Designing a minibinder against a RelE/ParE family toxin

The starting design is a helical minibinder of 79 residues that lays its second and third helices against the target, a bacterial RelE/ParE family toxin from a type II toxin-antitoxin system.

Target sequence: MTPVRFLRDAQRELVETARYYERCSSGLGGSFLDEIARVVEFLSNHPEAGRPLGSGYRRLLAQRFPYALIYRVTDKGVICVAVAHARRDPGYWRRRNRRST

Starting binder: MTVKELLEMFKELKEEFKKKADLKDPEAQHLVMMLEDVIDYLERFIKGGKKATESFIKALADKYNVNASLAEEIIKAQQ

The two are predicted to dock like this:
Amino acid sequence: MTPVRFLRDAQRELVETARYYERCSSGLGGSFLDEIARVVEFLSNHPEAGRPLGSGYRRLLAQRFPYALIYRVTDKGVICVAVAHARRDPGYWRRRNRRST
Amino acid sequence: MTVKELLEMFKELKEEFKKKADLKDPEAQHLVMMLEDVIDYLERFIKGGKKATESFIKALADKYNVNASLAEEIIKAQQ
Repeated sequence: MTPVRFLRDAQRELVETARYYERCSSGLGGSFLDEIARVVEFLSNHPEAGRPLGSGYRRLLAQRFPYALIYRVTDKGVICVAVAHARRDPGYWRRRNRRST
Repeated sequence: MTVKELLEMFKELKEEFKKKADLKDPEAQHLVMMLEDVIDYLERFIKGGKKATESFIKALADKYNVNASLAEEIIKAQQ
């Protein structure tokens, strides 16, 4: 199994989205987190399954919520750079890397 | 069922929902996006020469919300 880590910005997106859903309906934030955990488990077993997005990034869609994990595969494991709404303008998370370099 | 049979099922299912996705139905759009991604993965998997296990095929079917019996029924209903 390949270890999966979340960048700080991706962690914030995960938590903020779960909080949003919990405010919508009691228990829905937990359901969102459970779905992301299933996506992470699948990703740890199949790191090449995500659609290549160029520059080493990949997308793996969640089934039950309109969200995706945006990630890269490295020698040390998978790094999730974003937890992004599937219909959001693609590539907004690319600026996170450009600013650091 | 084989990986190639699963791939063909996903392609047929994608074509079934493409009309609704082209009419901007959000659930159909999301399903078509998921199906495009899994089709891409299976094509890469086959090209890589890996042998699929029964558990691998089941994991993909479960992940991408495809029931083989239901997919077959949808395909038959189109004929």

On the binder's second helix, His30 and Met34 rest against target Leu61 and the following loop, Asp37 pairs with target Arg51 and Arg59, and Arg44 hydrogen-bonds to the target backbone from Glu48 to Gly50. The third helix covers target Phe42 and His46. Every structure and outcome here is computed, and none rests on a binding measurement. Each step makes swaps in the reference, the best binder so far.

1. What happens on the third helix with glutamine in place of Lys63 and arginine in place of Val66? Predicted binding is much stronger, and this becomes the reference. Binder position 63 loses its hydrogen bond to target Leu61 and most of its packing on target Phe42. However, where valine made no lasting contact, Arg66 forms a backbone hydrogen bond with target Gln63, despite lying near target Arg38. Binder Asn67 and Leu70 also engage that glutamine, and binder Glu73 pairs with target Arg64. The wider footprint probably explains the gain, though neither swap can claim it alone.

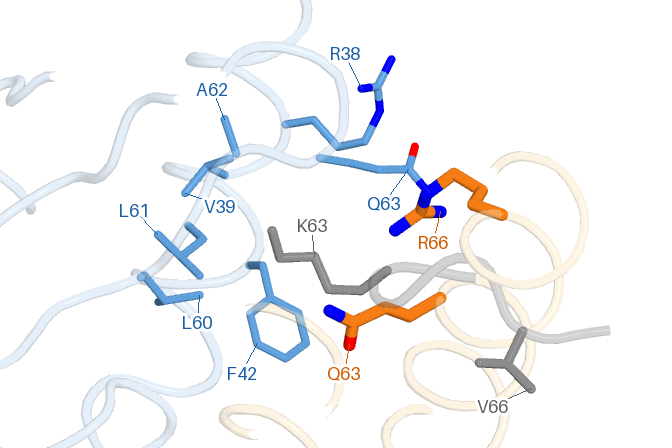
Glutamine in place of Lys63 and arginine in place of Val66 near target Arg38, Phe42 and Gln63, with old side chains gray, new ones orange and target residues blue. Here and below, any dashes link polar atoms that lie close in one sampled model; only those that persist from model to model count as bonds in the text.

2. How does the second helix take tyrosine in place of Met33 and valine in place of Tyr41? The pair is predicted to be neutral, so the reference stays. Tyr33 only grazes target Leu61, where methionine packed, and the smaller Val41 keeps target Ala49 while trading Glu48 for Arg51. Binder Arg44 loses its backbone hydrogen bonds, but a new salt bridge from binder Asp40 to target Arg51 may compensate.

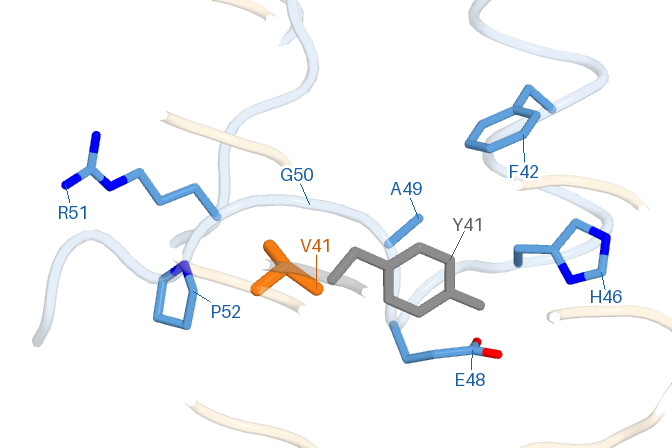
Valine in place of Tyr41, with target Glu48, Ala49 and Arg51.

3. What about arginine in place of Leu60 and lysine in place of Ser69, both on the third helix? The design ranks far lower. Arg60 still packs on target Phe42, position 69 stays out of contact, and binder Arg44 loses its bond to target Ala49. These small changes hardly explain the drop, although a charge may suit the aromatic ring less well than leucine does.

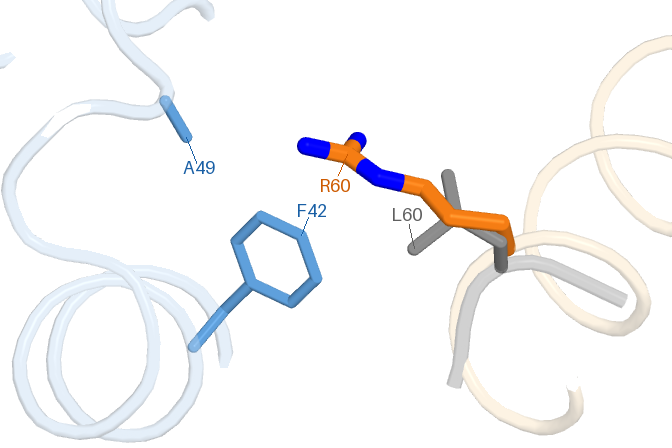
Arginine in place of Leu60, with target Phe42 and Ala49.

4. What follows from tryptophan in place of Asp37 and, in a loop, arginine in place of Lys50? The pair is predicted to be strongly deleterious, and the binder cannot be placed reliably. Arginine keeps the charge with which Lys50 paired with target Glu48. Tryptophan, bulky and neutral, cannot replace the salt bridges to target Arg51 and Arg59, making it the likelier cause.

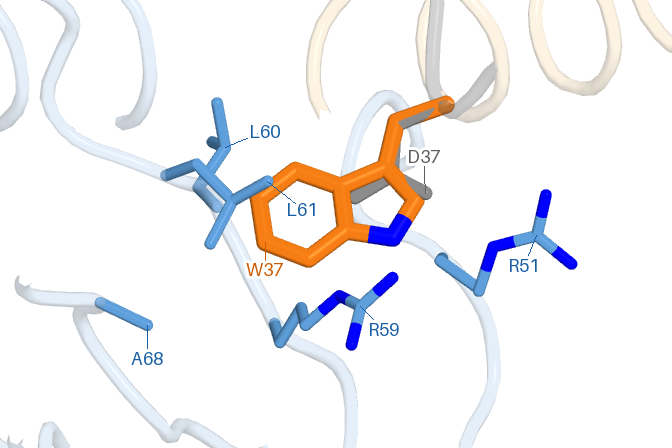
Tryptophan in place of Asp37, overlaid on the earlier pose, with target Arg51, Arg59 and Leu61.

5. And phenylalanine in place of Met33, with tyrosine in place of Asn67? This comes out far behind in the prediction. Phe33 just brushes target Leu61, Tyr67 packs on target Gln63 where asparagine hydrogen-bonded, and binder Met34 leaves target Ala62. Since a ring at 33 was tolerated in step 2, suspicion falls more on position 67.

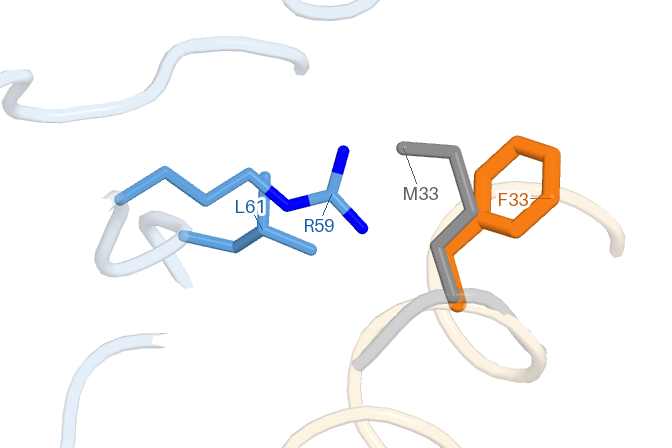
Phenylalanine in place of Met33, with target Arg59 and Leu61.

6. How does the binder fare with phenylalanine in place of His30 and serine in place of Leu70? It ranks far lower, with no trustworthy pose. His30 packed on target Leu61 and Pro66 and hydrogen-bonded to the backbone of target Ala62 and Phe65, bonds that a phenyl ring cannot make. Serine offers little of leucine's surface to target Gln63. Either loss could matter.

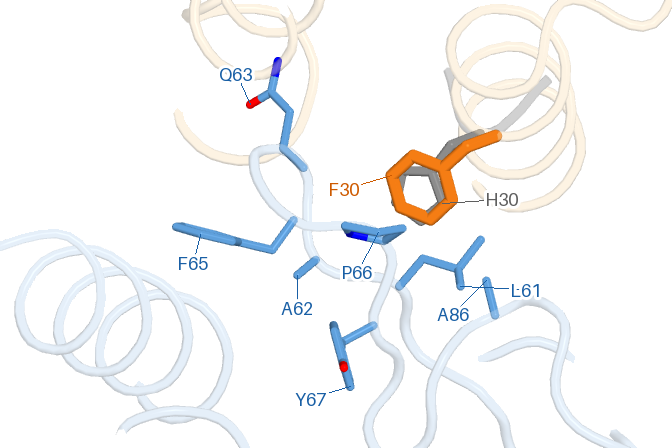
Phenylalanine in place of His30, with target Leu61, Ala62, Phe65 and Pro66.

7. What comes of glutamine in place of Met34 and valine in place of Arg66? Predicted binding is much weaker. Gln34 keeps methionine's packing on target Leu61 and Gln63 and hydrogen-bonds to the backbone of target Ala62. Val66 makes no lasting contact, and binder Asn67, Leu70 and Glu73 all let go, despite new contacts from binder Gln63 and Asn65. This suggests that Arg66 helps seat the third helix.

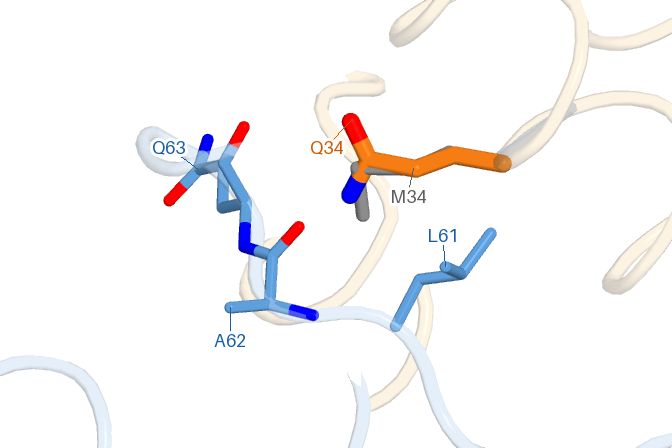
Glutamine in place of Met34, with target Leu61, Ala62 and Gln63.

8. What do serine in place of Asp37 and glutamate in place of Arg44 do on the second helix? They are predicted to be highly deleterious, leaving the pose uncertain. Serine lacks the charge to pair with target Arg51 and Arg59. Glutamate removes a like-charge pairing with target Arg58, but cannot donate hydrogen bonds to backbone carbonyls as arginine can.

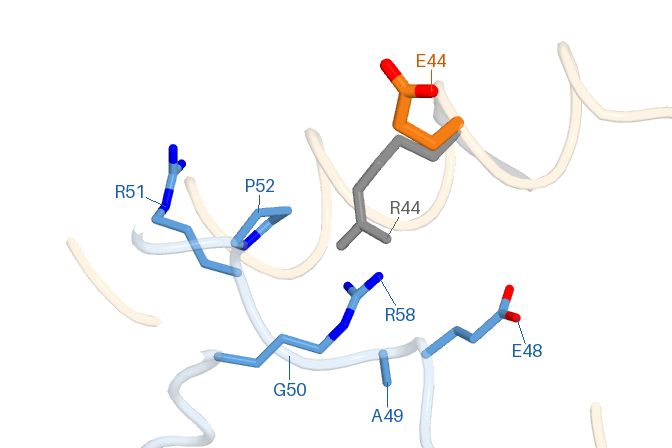
Glutamate in place of Arg44, overlaid on the earlier pose, with target Glu48, Ala49, Gly50 and Arg58.

9. What is the effect of glutamine in place of His30 and threonine in place of Ser69? The design falls far behind in the prediction. Gln30 preserves the backbone hydrogen bonds and the contact with target Pro66, but no longer packs on target Leu61. Position 69 still has no steady partner, so histidine's flat ring probably matters along with its polarity.

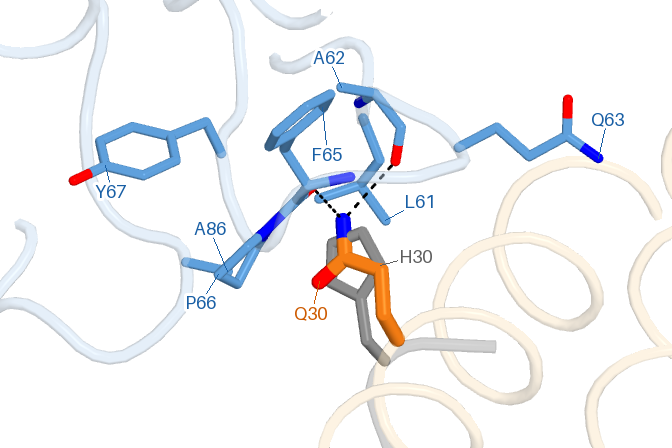
Glutamine in place of His30, with target Leu61, Ala62, Phe65 and Pro66.

10. What about isoleucine in place of Lys50 and lysine in place of Leu60? The result ranks much lower, and the binder shifts. Ile50 gives up the salt bridge to target Glu48, while Lys60 leaves target Phe42 to hydrogen-bond with the backbone of target Ala49. Binder His30 slips off target Leu61, and new second-helix contacts apparently fail to compensate.

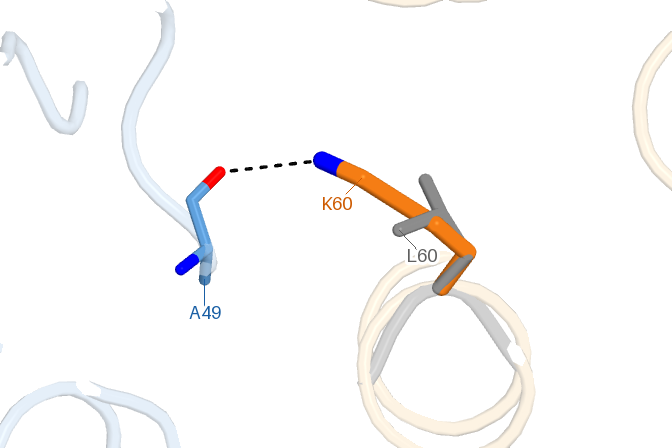
Lysine in place of Leu60 beside target Ala49, with the old binder overlaid on the new pose.

11. Where do glutamate in place of Asp37 and isoleucine in place of Tyr41 lead? Predicted binding is far weaker, and no dependable pose emerges. Isoleucine removes the ring that lay on target Glu48 and Ala49, but the similar valine was tolerated in step 2. Glutamate keeps the charge, so its extra length may fit poorly between target Arg51 and Arg59.

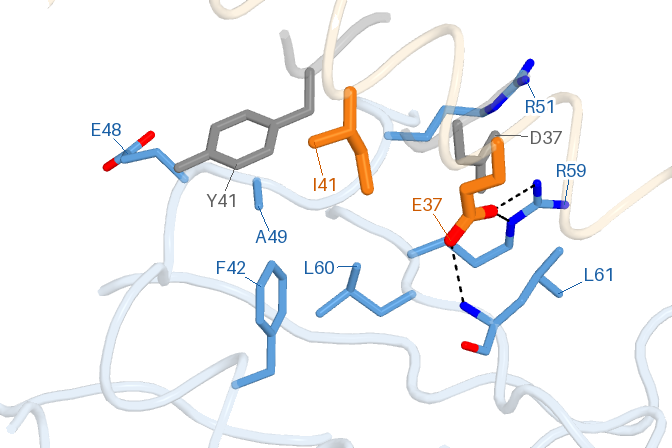
Glutamate in place of Asp37 and isoleucine in place of Tyr41, with target Glu48, Ala49, Arg51 and Arg59.

12. And lysine in place of Glu36, together with glutamate in place of Asp37? This pair is predicted to be strongly deleterious, with the pose again unresolved. Glu36 had a backbone hydrogen bond with target Arg51, and lysine brings a like charge to that neighborhood. The shared Glu37 strengthens the suspicion from step 11, though it is never tested alone.

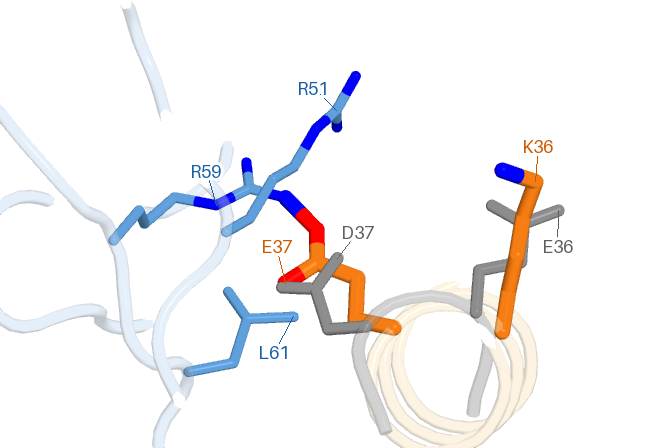
Lysine in place of Glu36 and glutamate in place of Asp37, with target Arg51, Arg59 and Leu61.

13. What happens with asparagine in place of Arg44 and aspartate in place of Glu73? The design ranks far lower. Both side chains are shorter and seem unable to reach: Asn44 loses the target backbone from Glu48 to Gly50, and Asp73 loses target Arg64. Binder Asn67 also drops its hydrogen bond. Step 2 held level without the Arg44 bonds, so the third-helix losses may weigh more.

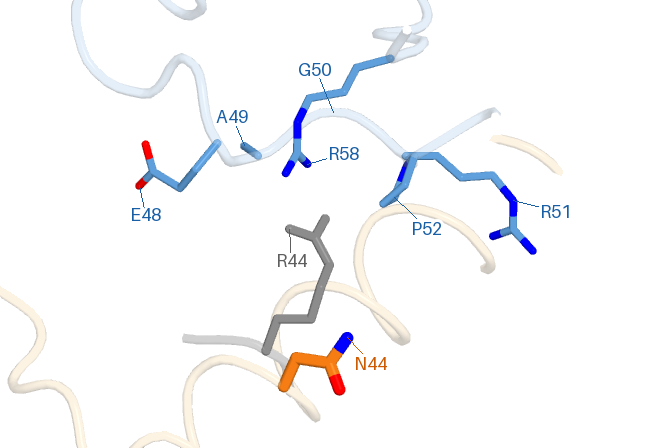
Asparagine in place of Arg44, with target Glu48, Ala49, Gly50 and Pro52.

14. What of glutamine in place of Met34, paired with isoleucine in place of Leu70? This comes out ahead in the prediction and becomes the reference. Gln34 keeps target Leu61 and Gln63 but releases Ala62, while the branched Ile70 packs on target Arg64 as well as Gln63. Binder Arg66 trades its backbone hydrogen bond for a salt bridge to target Glu35, and binder His30 adds packing on target Phe65. Gln34 also appeared in step 7, so that drop more likely came from removing Arg66.

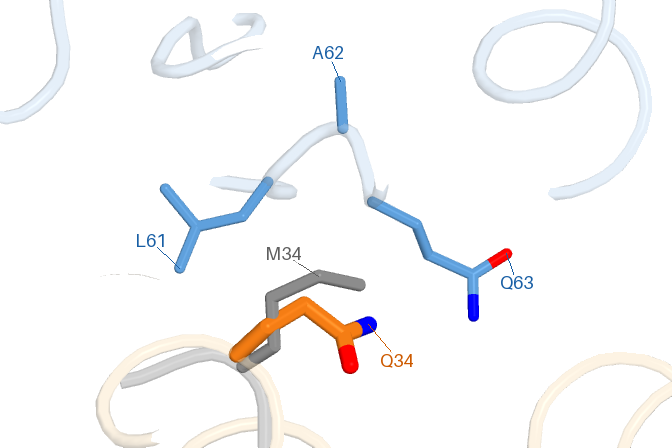
Glutamine in place of Met34, with target Leu61, Ala62 and Gln63.

15. How do phenylalanine in place of Tyr41 and glutamine in place of Asn67 compare? Predicted binding is weaker. Phe41 retains tyrosine's packing on target Phe42, Glu48 and Ala49, but the longer Gln67 loses the hydrogen bond to target Gln63, and binder Leu60 comes off target Phe42. As in step 5, asparagine seems the better fit.

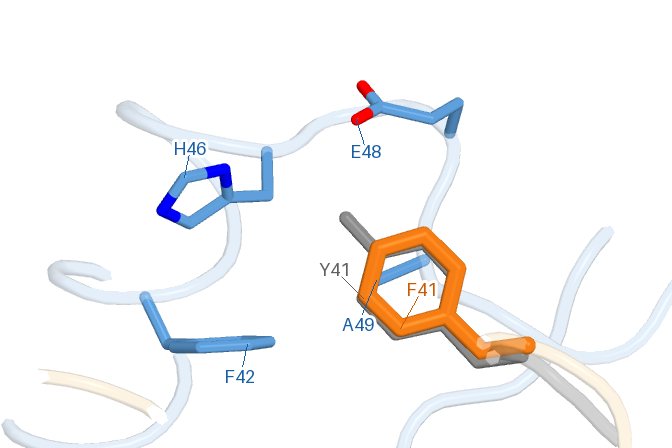
Phenylalanine in place of Tyr41, with target Phe42, Glu48 and Ala49.

16. What follows from methionine in place of Lys50 and tyrosine in place of Phe56? The design ranks much lower. Lys50 was by now only grazing target Glu48, and Tyr56 still packs on target His46, so local contacts explain little. Further along, binder Leu60, Arg66 and Asn67 each lose an interaction, hinting at a loosened third helix.

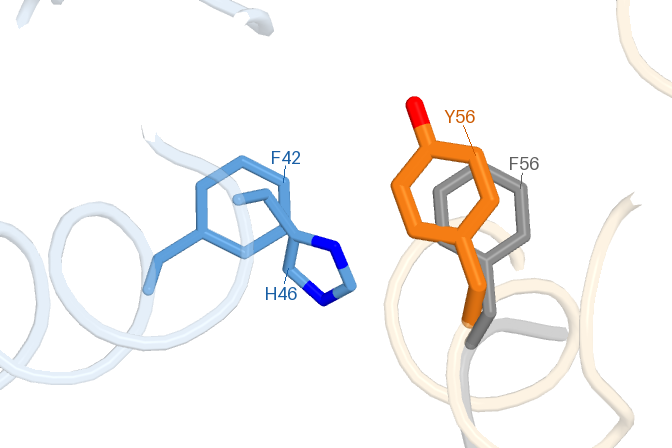
Tyrosine in place of Phe56, with target Phe42 and His46.

17. What about glutamine in place of His30 with arginine in place of Glu73? The pair is predicted to be strongly deleterious. Of histidine's contacts, Gln30 keeps only target Pro66. Arg73 loses the salt bridge to target Arg64 and probably repels it. Binder Asn67 and Ile70 disengage too, which new backbone hydrogen bonds from binder Gln34 apparently cannot offset.

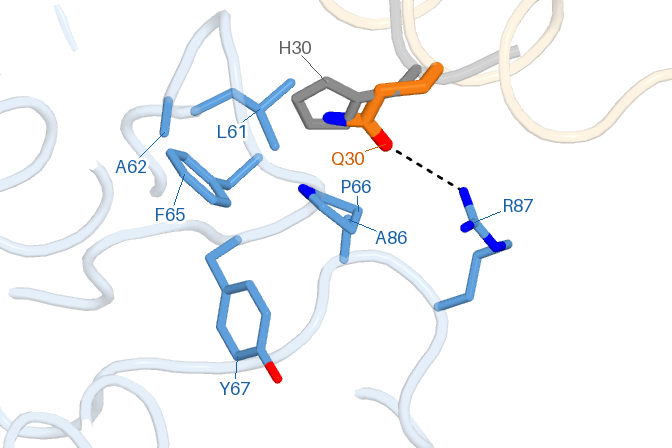
Glutamine in place of His30, with target Leu61, Ala62, Phe65 and Pro66.

The best design comes from step 14 and carries Gln34, Gln63, Arg66 and Ile70. It ranks far higher than the start, and its interface is predicted with confidence.

Final binder: MTVKELLEMFKELKEEFKKKADLKDPEAQHLVMQLEDVIDYLERFIKGGKKATESFIKALADQYNRNASIAEEIIKAQQ

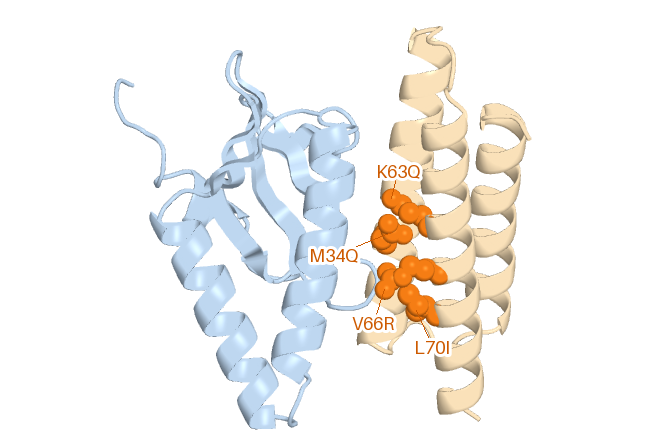
The whole final complex, with the target pale blue, the binder pale orange and the side chains that differ from the start as orange spheres.

What does this target want from a binder? On the second helix, the predictions favor histidine at 30 to pack and hydrogen-bond along the target's Leu61 to Pro66 stretch, and a short acid, aspartate, at 37 for target Arg51 and Arg59. Glutamine serves at 34 and arginine at 44, while 33 and 41 allow some variation.

On the third helix, they favor hydrophobic Phe56 and Leu60 against target His46 and Phe42. Beyond these, Gln63, a long Arg66 reaching target Glu35, a compact polar Asn67, a branched Ile70 and an acidic Glu73 together hold the region around target Gln63 and Arg64.

The predictions disfavor replacing His30 or Asp37, putting positive charge at 60 or 73, enlarging 67, and shortening 66 or 73. Because the swaps all come in pairs, each of these preferences remains an inference.